# Mutations in a nanobody against HPr

The target was the phosphocarrier protein HPr from Actinomycetota.

Target sequence: MPSTTVTVGSSIGLHARPAALIAEAVAASGVPVTLALPGGEPVDAGSSLMIMTLGATFGTEVVVTSDDQPTLDKIVGMVASDLDA

Starting nanobody, numbered sequentially along the chain: QVQLVESGGGLVQAGGSLRLSCAASGFTDSIYMMGWYRQAPGKQRELVAAIFSNGVTAYGDSVKGRFTISRGNAKNTVYLQMNSLSVEDTAVYYCARIDYKISGGTITLLEKYWGQGTQVTVSS

Folding the sequences together gives this model.
């Protein structure tokens, strides 16, 4: 199963707004996606509440996993970007 | 005109190292991802490593800790340092650049560009 490790680019981390935007994109894709801290338990990236439980701050590494490479690449881009605009 | 020019591929023994380079020219300033994908026979093209215009990096699981992506001073060239190579790293490596924008928290892909690919072959 494809996994990509990416550094969180949102200056406030994966808090309410970045988490909600990522969860919305995952839900719209119809494809399962998980996020995890390295070595940690995966959480459902379709749930903004679950994403926030990671405690991922700016500069934290996050492992993104999905069977669908195009979806994986999009979510990786969202994690890498500053979404709090 | 836009160009991606790759170099540095070749044949290497397992455990060895290679450094790939990709020079970009003709691009406008934009929000972008630039990096490397690879495709082995019978497999789908997969992300190896990327560096974003804001400096954030991403790595595929199979290369994390062994490969390092970096960007030159002028930000027109990206490098992939490939260490601890194994036969499973044998593939055609493609330099790629994706230009995109972020609007309302949504990422929109504007254009994706590919290099011609460079063969990396790791012998046991």
């Amino acid at each position: 199963m494809p996994s990509t490790t990416v550094t969180v680019g949102s200056s406030i981390g994966l808090h309410a707004r970045p988490a909600a935007l990522i969860a919305e994109a995952v839900a719209a894709s119809g494809v399962p996606v998980t996020l995890a801290l390295p070595g940690g338990e995966p959480v459902d990236a379709g749930s903004s509440l679950m994403i926030m439980t990671l405690g991922a701050t700016f500069g934290t590494e996050v492992v993104v996993t999905s069977d669908d490479q195009p979806t994986l690449d999009k979510i990786v881009g969202m994690v890498a970007s500053d979404l709090d605009a | 005109q836009v160009q991606l020019v790759e170099s540095g591929g070749g044949l290497v023994q397992a455990g060895g190292s290679l450094r790939l380079s990709c020079a970009a020219s003709g691009f406008t300033d934009s929000i972008y991802m630039m990096g490397w994908y690879r495709q082995a026979p019978g497999k789908q093209r997969e992300l190896v490593a990327a560096i974003f215009s804001n400096g954030v990096t991403a790595y595929g699981d199979s290369v994390k800790g062994r490969f390092t992506i970096s960007r030159g001073n002028a930000k027109n060239t990206v490098y992939l340092q490939m260490n601890s190579l194994s036969v499973e790293d044998t593939a055609v490596y493609y330099c790629a650049r994706i230009d995109y924008k972020i609007s309302g928290g949504t990422i929109t892909l504007l254009e994706k560009y590919w290099g011609q690919g460079t063969q990396v072959t790791v012998s046991s």

All structures and effects on binding described here were computed predictions, not measurements.

## Asparagine 54 to aspartate

The predicted binding call for this mutation was a large loss against the starting design, which served as the first baseline. In the binder's CDR2, Asn54 had formed a hydrogen bond to the backbone of target Ala80, whereas the variant could not be placed reliably. Aspartate cannot donate a hydrogen bond to a backbone carbonyl and adds a negative charge, either of which may have been responsible.

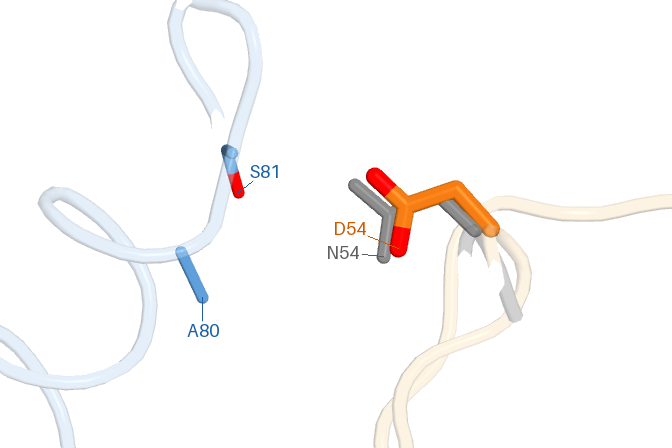
Asparagine 54 to aspartate beside target Ala80 and Ser81, with the old side chain gray, the new one orange and target residues blue. Only one of the repeated predictions is pictured each time, with dashes for its possible hydrogen bonds; the text counts only contacts that most of the models share.

## Phenylalanine 52 to methionine

This variant's modelled binding fell far below the baseline. Phe52 in CDR2 had rested on Val76, Gly77 and Ala80 of a target helix, and with methionine no dependable binding mode emerged. Glycine and alanine leave a shallow surface that may suit a broad ring better than a slender, flexible chain.

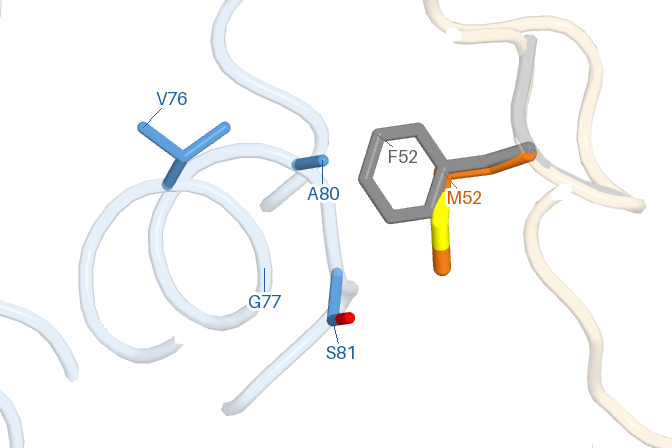
Phenylalanine 52 to methionine, overlaid on the earlier pose near target Val76, Gly77 and Ala80.

## Isoleucine 107 to phenylalanine

The predicted affinity conferred by this mutation far exceeded that of the baseline. Ile107 in CDR3 had lain against target Gly77 and Met78, and Phe107 kept both while also reaching Lys74. The ring probably covered more of the helix, filling the space over glycine between the long lysine and methionine side chains. This variant became the baseline.

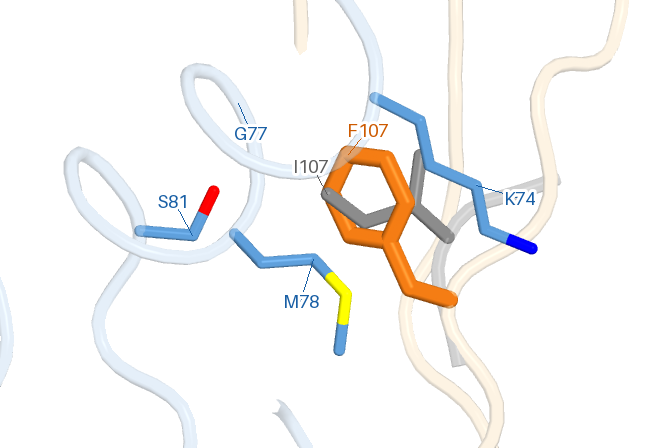
Isoleucine 107 to phenylalanine, with target Lys74, Gly77 and Met78.

## Alanine 58 to glutamine

Against the target, the Gln58 form was predicted to perform far worse than the baseline. Ala58 in CDR2 had sat against Val6 on a target strand, but the variant's placement was uncertain. A long, polar side chain plausibly did not fit where a methyl group had met valine.

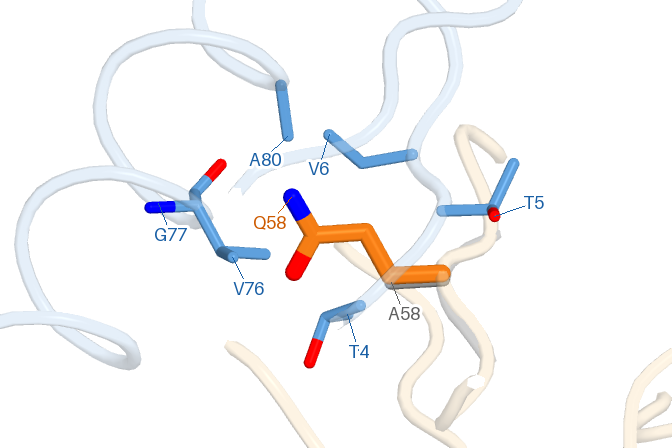
Alanine 58 to glutamine, overlaid on the earlier pose near target Thr5, Val6 and Val76.

## Valine 56 to tyrosine and phenylalanine 107 to asparagine

Together, these mutations seemed to hurt predicted binding severely. Binder Val56 had contacted target Thr7 and Ala80, while binder Phe107 had covered the helix. The variant gave no trustworthy complex. Tyrosine may have crowded the first site and asparagine may have left the second uncovered, but their effects could not be separated.

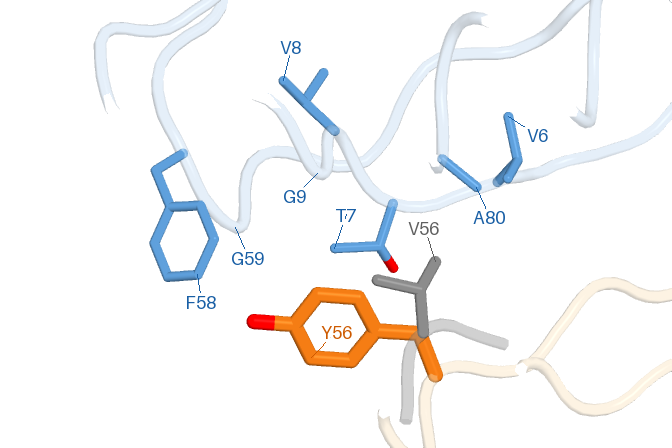
Valine 56 to tyrosine, with target Thr7, Gly9 and Ala80.

## Tyrosine 59 to glutamine and lysine 112 to asparagine

In the model, this variant seemed to bind less strongly than the baseline. Binder residue 59 kept its backbone hydrogen bond with target Thr5, and CDR3 residue 112 had no consistent target contact before or after. The contacts did not explain the loss.

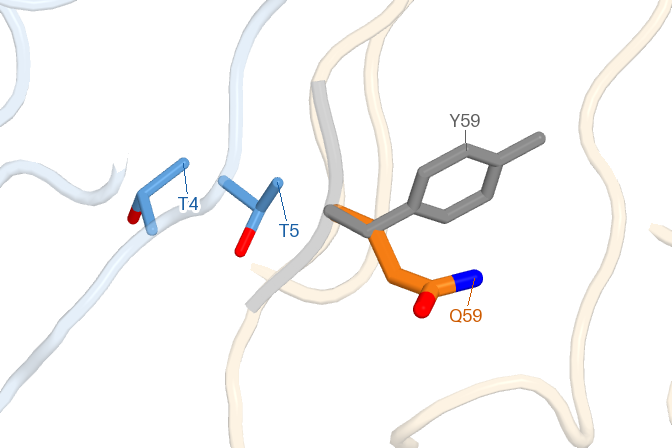
Tyrosine 59 to glutamine, with target Thr4 and Thr5.

## Valine 56 to isoleucine and aspartate 99 to proline

The computed binding call for this pair was a gain. Binder Ile56 met target Thr7 and Ala80 as valine had, and CDR3 residue 99 made no lasting contact in either form. Elsewhere, binder Leu109 came to rest on target Lys74, and binder Lys112 gained a salt bridge to target Asp73. Proline may have shaped the loop, or isoleucine filled its site better, but neither was tested alone. Both were carried into the new baseline.

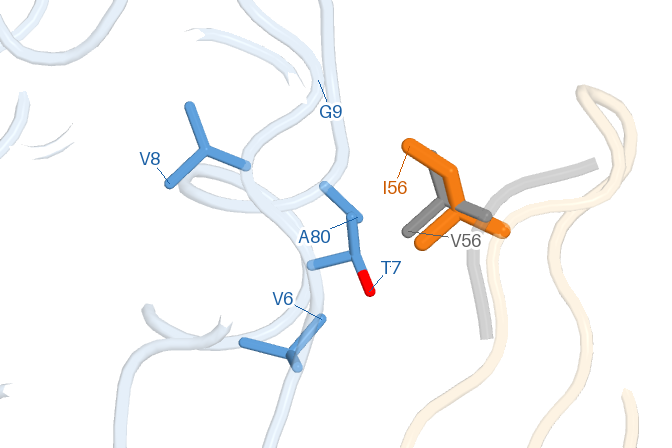
Valine 56 to isoleucine, with target Thr7, Val8 and Ala80.

## Isoleucine 102 to leucine

This variant's predicted binding paralleled the baseline. Ile102 in CDR3 had only grazed target Ser81, and leucine brushed Ser81, Asp82 and Leu83. Such light contact apparently did little to distinguish two similar side chains, and isoleucine stayed.

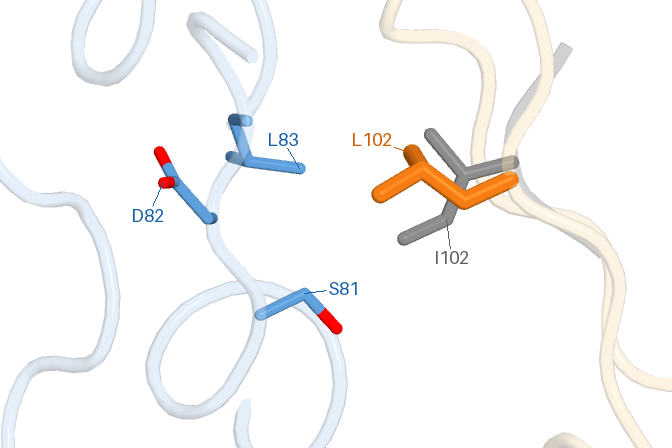
Isoleucine 102 to leucine, with target Ser81, Asp82 and Leu83.

## Asparagine 54 to valine and alanine 58 to leucine

The expected affinity of this variant trailed the baseline by a wide margin, and its position on the target was unresolved. Valine's side chain could not replace the hydrogen bond to target Ala80, while leucine added bulk beside target Val6. Either could have caused the loss, as single mutations at both positions had already been costly.

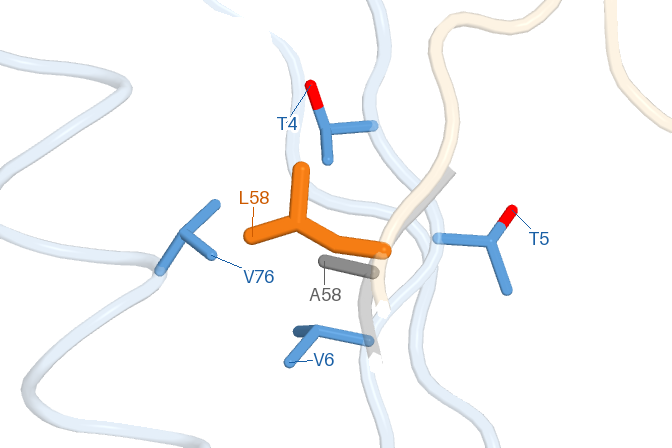
Alanine 58 to leucine, with target Thr5, Val6 and Val76.

## Asparagine 54 to arginine and tyrosine 59 to serine

Against the target, this form was modelled as performing worse than the baseline. Binder Arg54 kept a hydrogen bond to the backbone of target Ala80 and added one to that of Gly9. Binder Ser59 retained the backbone bond to target Thr5. Arginine's ability to donate hydrogen bonds may have preserved the pose, but the contacts left the decline unexplained, and losing the tyrosine could have contributed.

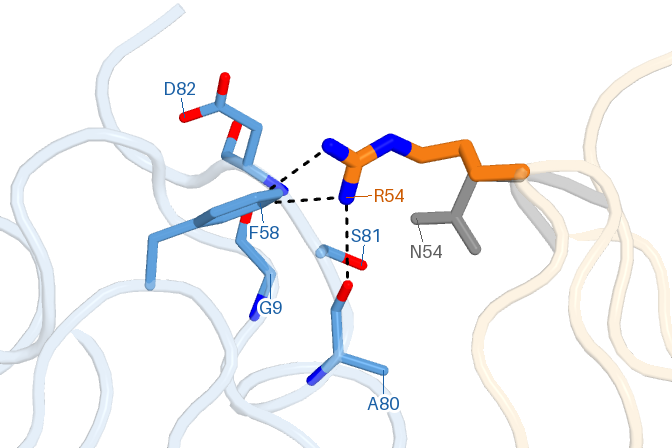
Asparagine 54 to arginine, with target Gly9 and Ala80.

## Phenylalanine 52 to leucine

This mutation seemed not to matter for predicted binding. Leu52 still lay against target Ala80 but lost the ring's contacts with Val76 and Gly77. An aromatic ring therefore appeared dispensable in this baseline. Branched leucine may have fitted better than methionine, although methionine had been tested on the starting design. Phe52 was retained.

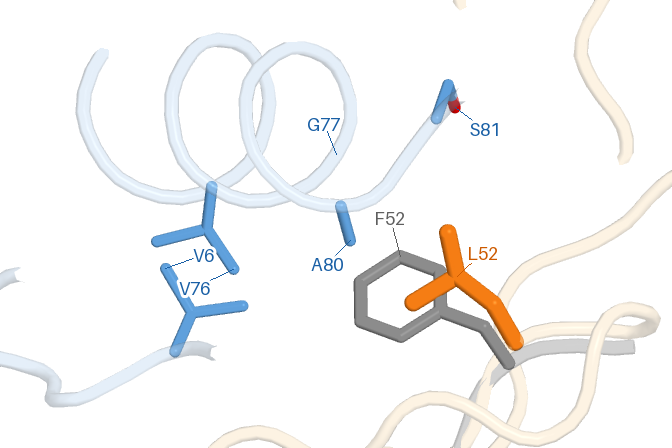
Phenylalanine 52 to leucine, with target Val76, Gly77 and Ala80.

## Glycine 105 to leucine and phenylalanine 107 to tyrosine

This variant was predicted to bind less strongly than the baseline. Binder Gly105 had skimmed target Arg17 and Leu21, and leucine settled against Leu21. Binder Tyr107 kept contact with target Lys74, Gly77 and Met78 and hydrogen-bonded to the Gly77 backbone, but lacked a Ser81 contact that phenylalanine made in this baseline. Losing glycine's flexibility or burying a hydroxyl might have outweighed the added contacts.

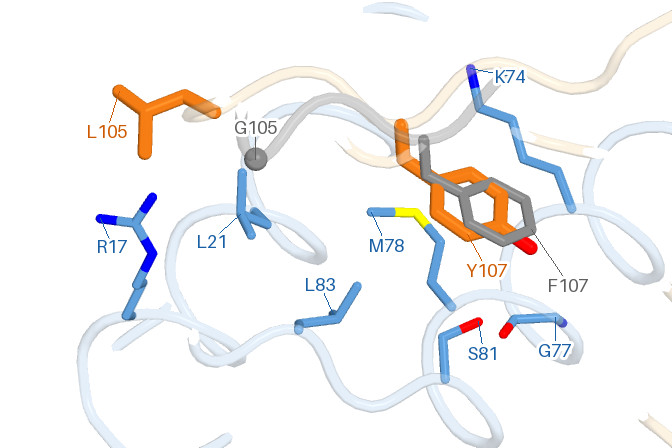
Glycine 105 to leucine and phenylalanine 107 to tyrosine, with target Leu21, Lys74, Gly77 and Met78.

## Leucine 109 to valine

The predicted binding call here was essentially no change. The shorter CDR3 side chain lost its contact with target Lys74, and the salt bridge from binder Lys112 to target Asp73 also disappeared. Neither interaction thus seemed essential. The baseline kept Leu109.

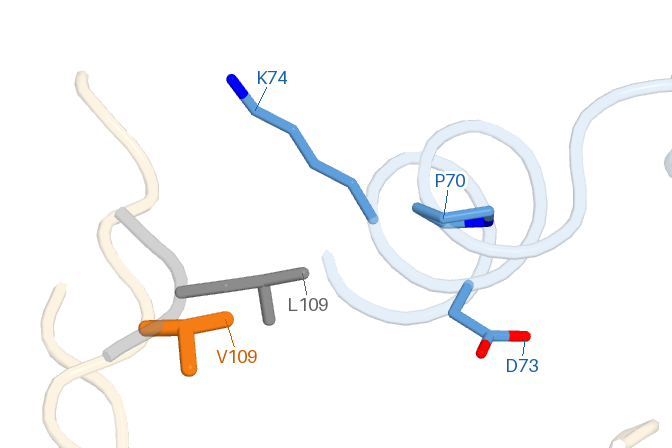
Leucine 109 to valine, with target Pro70, Asp73 and Lys74.

## Isoleucine 56 to valine and tyrosine 100 to phenylalanine

This variant's computed binding roughly matched the baseline. Binder Val56 still met target Thr7 and Ala80, and either ring at CDR3 position 100 only brushed target Ser81. Binder Lys112 again lost its salt bridge. Valine and isoleucine looked about equally suitable, unless the two mutations offset each other. Neither mutation was adopted at this step.

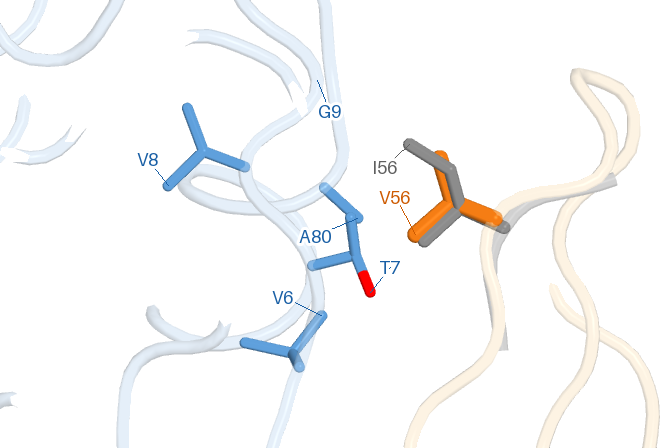
Isoleucine 56 to valine, with target Thr7, Val8 and Ala80.

## Isoleucine 56 to threonine

The modelled affinity conferred by threonine trailed that of the baseline. Thr56 kept the contacts with target Thr7 and Ala80, binder Ile102 gained one with target Leu83, and binder Lys112 lost its salt bridge. That bridge had been lost without penalty before, so the likelier cost was a polar hydroxyl in a site suited to hydrocarbon.

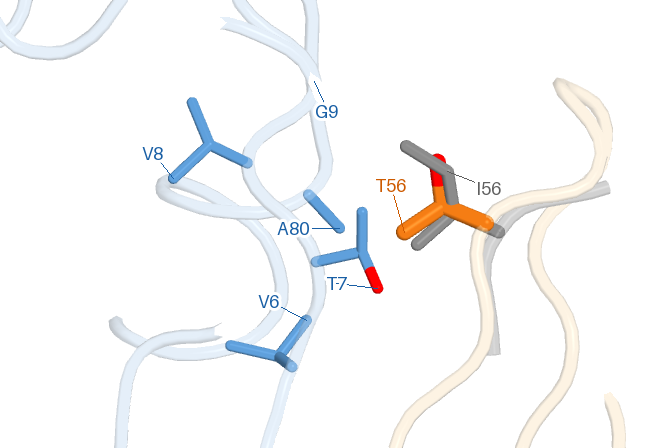
Isoleucine 56 to threonine, with target Thr7, Val8 and Ala80.

## Threonine 57 to leucine and tyrosine 100 to phenylalanine

Against the target, this form was predicted to perform better than the baseline. Binder Thr57 had shared a backbone hydrogen bond with target Thr7 in the starting design, but by now only grazed Thr5, Val6 and Thr7, as did leucine. Binder residue 100 stayed in marginal contact with target Ser81, so the contacts offered no explanation. Phe100 had brought no gain alongside Val56, which pointed toward Leu57 without isolating it. Both mutations entered the baseline.

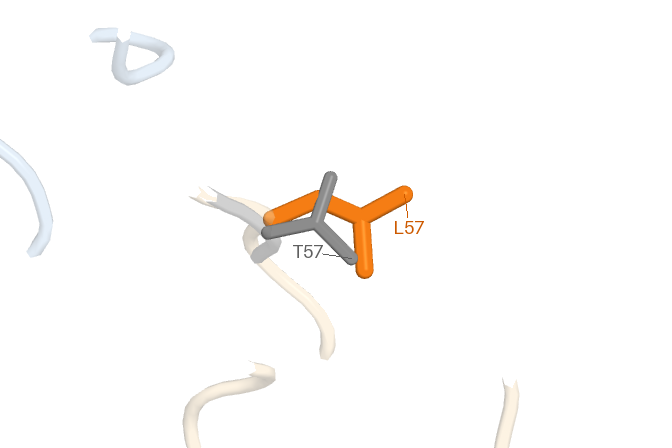
Threonine 57 to leucine, with no target residue near enough to be drawn.

## Lysine 112 to arginine

This mutation appeared to make little difference to predicted binding. In this baseline, binder Lys112 only just reached target Asp73, whereas arginine formed a salt bridge with it. Surface charge pairs compete with water, which may be why this one added little. Lysine was kept.

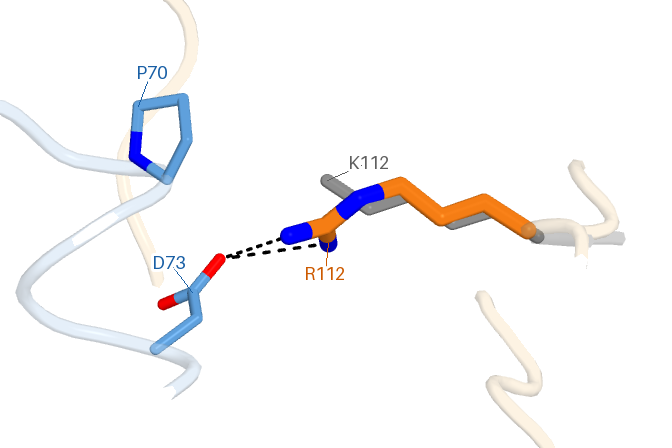
Lysine 112 to arginine, with target Pro70 and Asp73.

## Phenylalanine 107 to arginine

This variant was expected to bind far less strongly than the baseline. Arg107 gave up the ring's packing against target Lys74, Gly77 and Met78 for a hydrogen bond to target Ser81. That bond probably could not replace the nonpolar coverage, and a positive charge near Lys74 may have added to the cost.

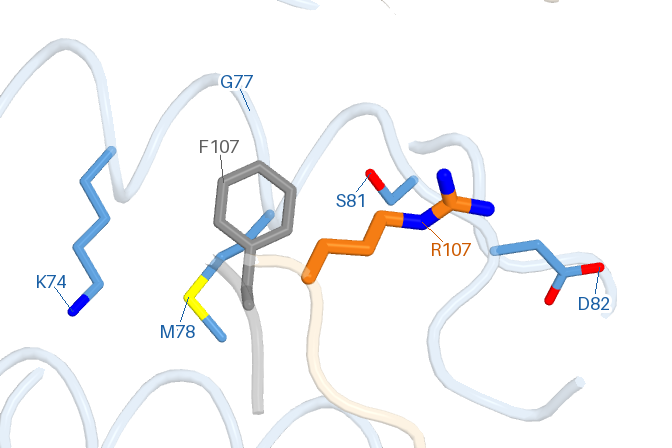
Phenylalanine 107 to arginine, with target Lys74, Gly77, Met78 and Ser81.

## Threonine 106 to isoleucine

The computed binding call for this mutation was no appreciable change. Neither side chain at this CDR3 position held a stable contact with the target, so the extra hydrophobic surface presumably went unused. Thr106 remained.

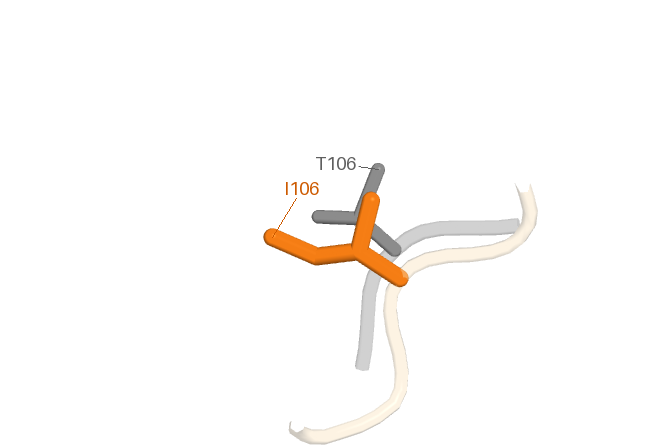
Threonine 106 to isoleucine, with no target residue close enough to appear.

## Final design

The best design overall came from the variant combining threonine 57 to leucine with tyrosine 100 to phenylalanine, and it also carried the earlier Ile56, Pro99 and Phe107. Its interface was modelled with confidence, and its predicted binding was far better than that of the starting nanobody.

Final sequence: QVQLVESGGGLVQAGGSLRLSCAASGFTDSIYMMGWYRQAPGKQRELVAAIFSNGILAYGDSVKGRFTISRGNAKNTVYLQMNSLSVEDTAVYYCARIPFKISGGTFTLLEKYWGQGTQVTVSS

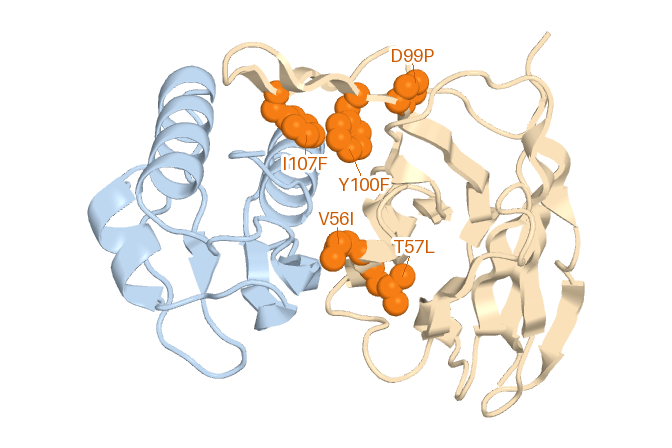
The final complex, with the target pale blue, the binder pale orange and side chains that differ from the start as orange spheres.

## What the predictions favored

Along the target's helix, the predictions favored nonpolar coverage. Binder Phe107 over target Lys74, Gly77 and Met78 was the only gain traced to a single mutation, and isoleucine and arginine were far poorer there. Binder position 52, against target Ala80, accepted phenylalanine or leucine, while methionine fared badly in the starting design.

Along the target's strand, they favored a small Ala58 against target Val6 and isoleucine or valine at binder position 56, with binder Asn54 nearby hydrogen-bonding to the target's Ala80 backbone. Binder Tyr59 and Asp61 paired through their backbones with target Thr5 and Ser3, and both double mutants that replaced Tyr59 did worse. Framework Tyr37 and Lys64 bonded to target Asp73 and Glu61, respectively, though neither was varied. Pro99, Leu57 and Phe100 in the binder arrived in favorable pairs, with their individual roles unresolved.

The predictions argued against bulk at binder position 58, a polar side chain at 56 or 107, and a side chain unable to donate a hydrogen bond at 54. Mutations at binder positions 102, 106, 109 and 112 changed little, and an extra hydrogen bond or salt bridge did not by itself signal stronger predicted binding.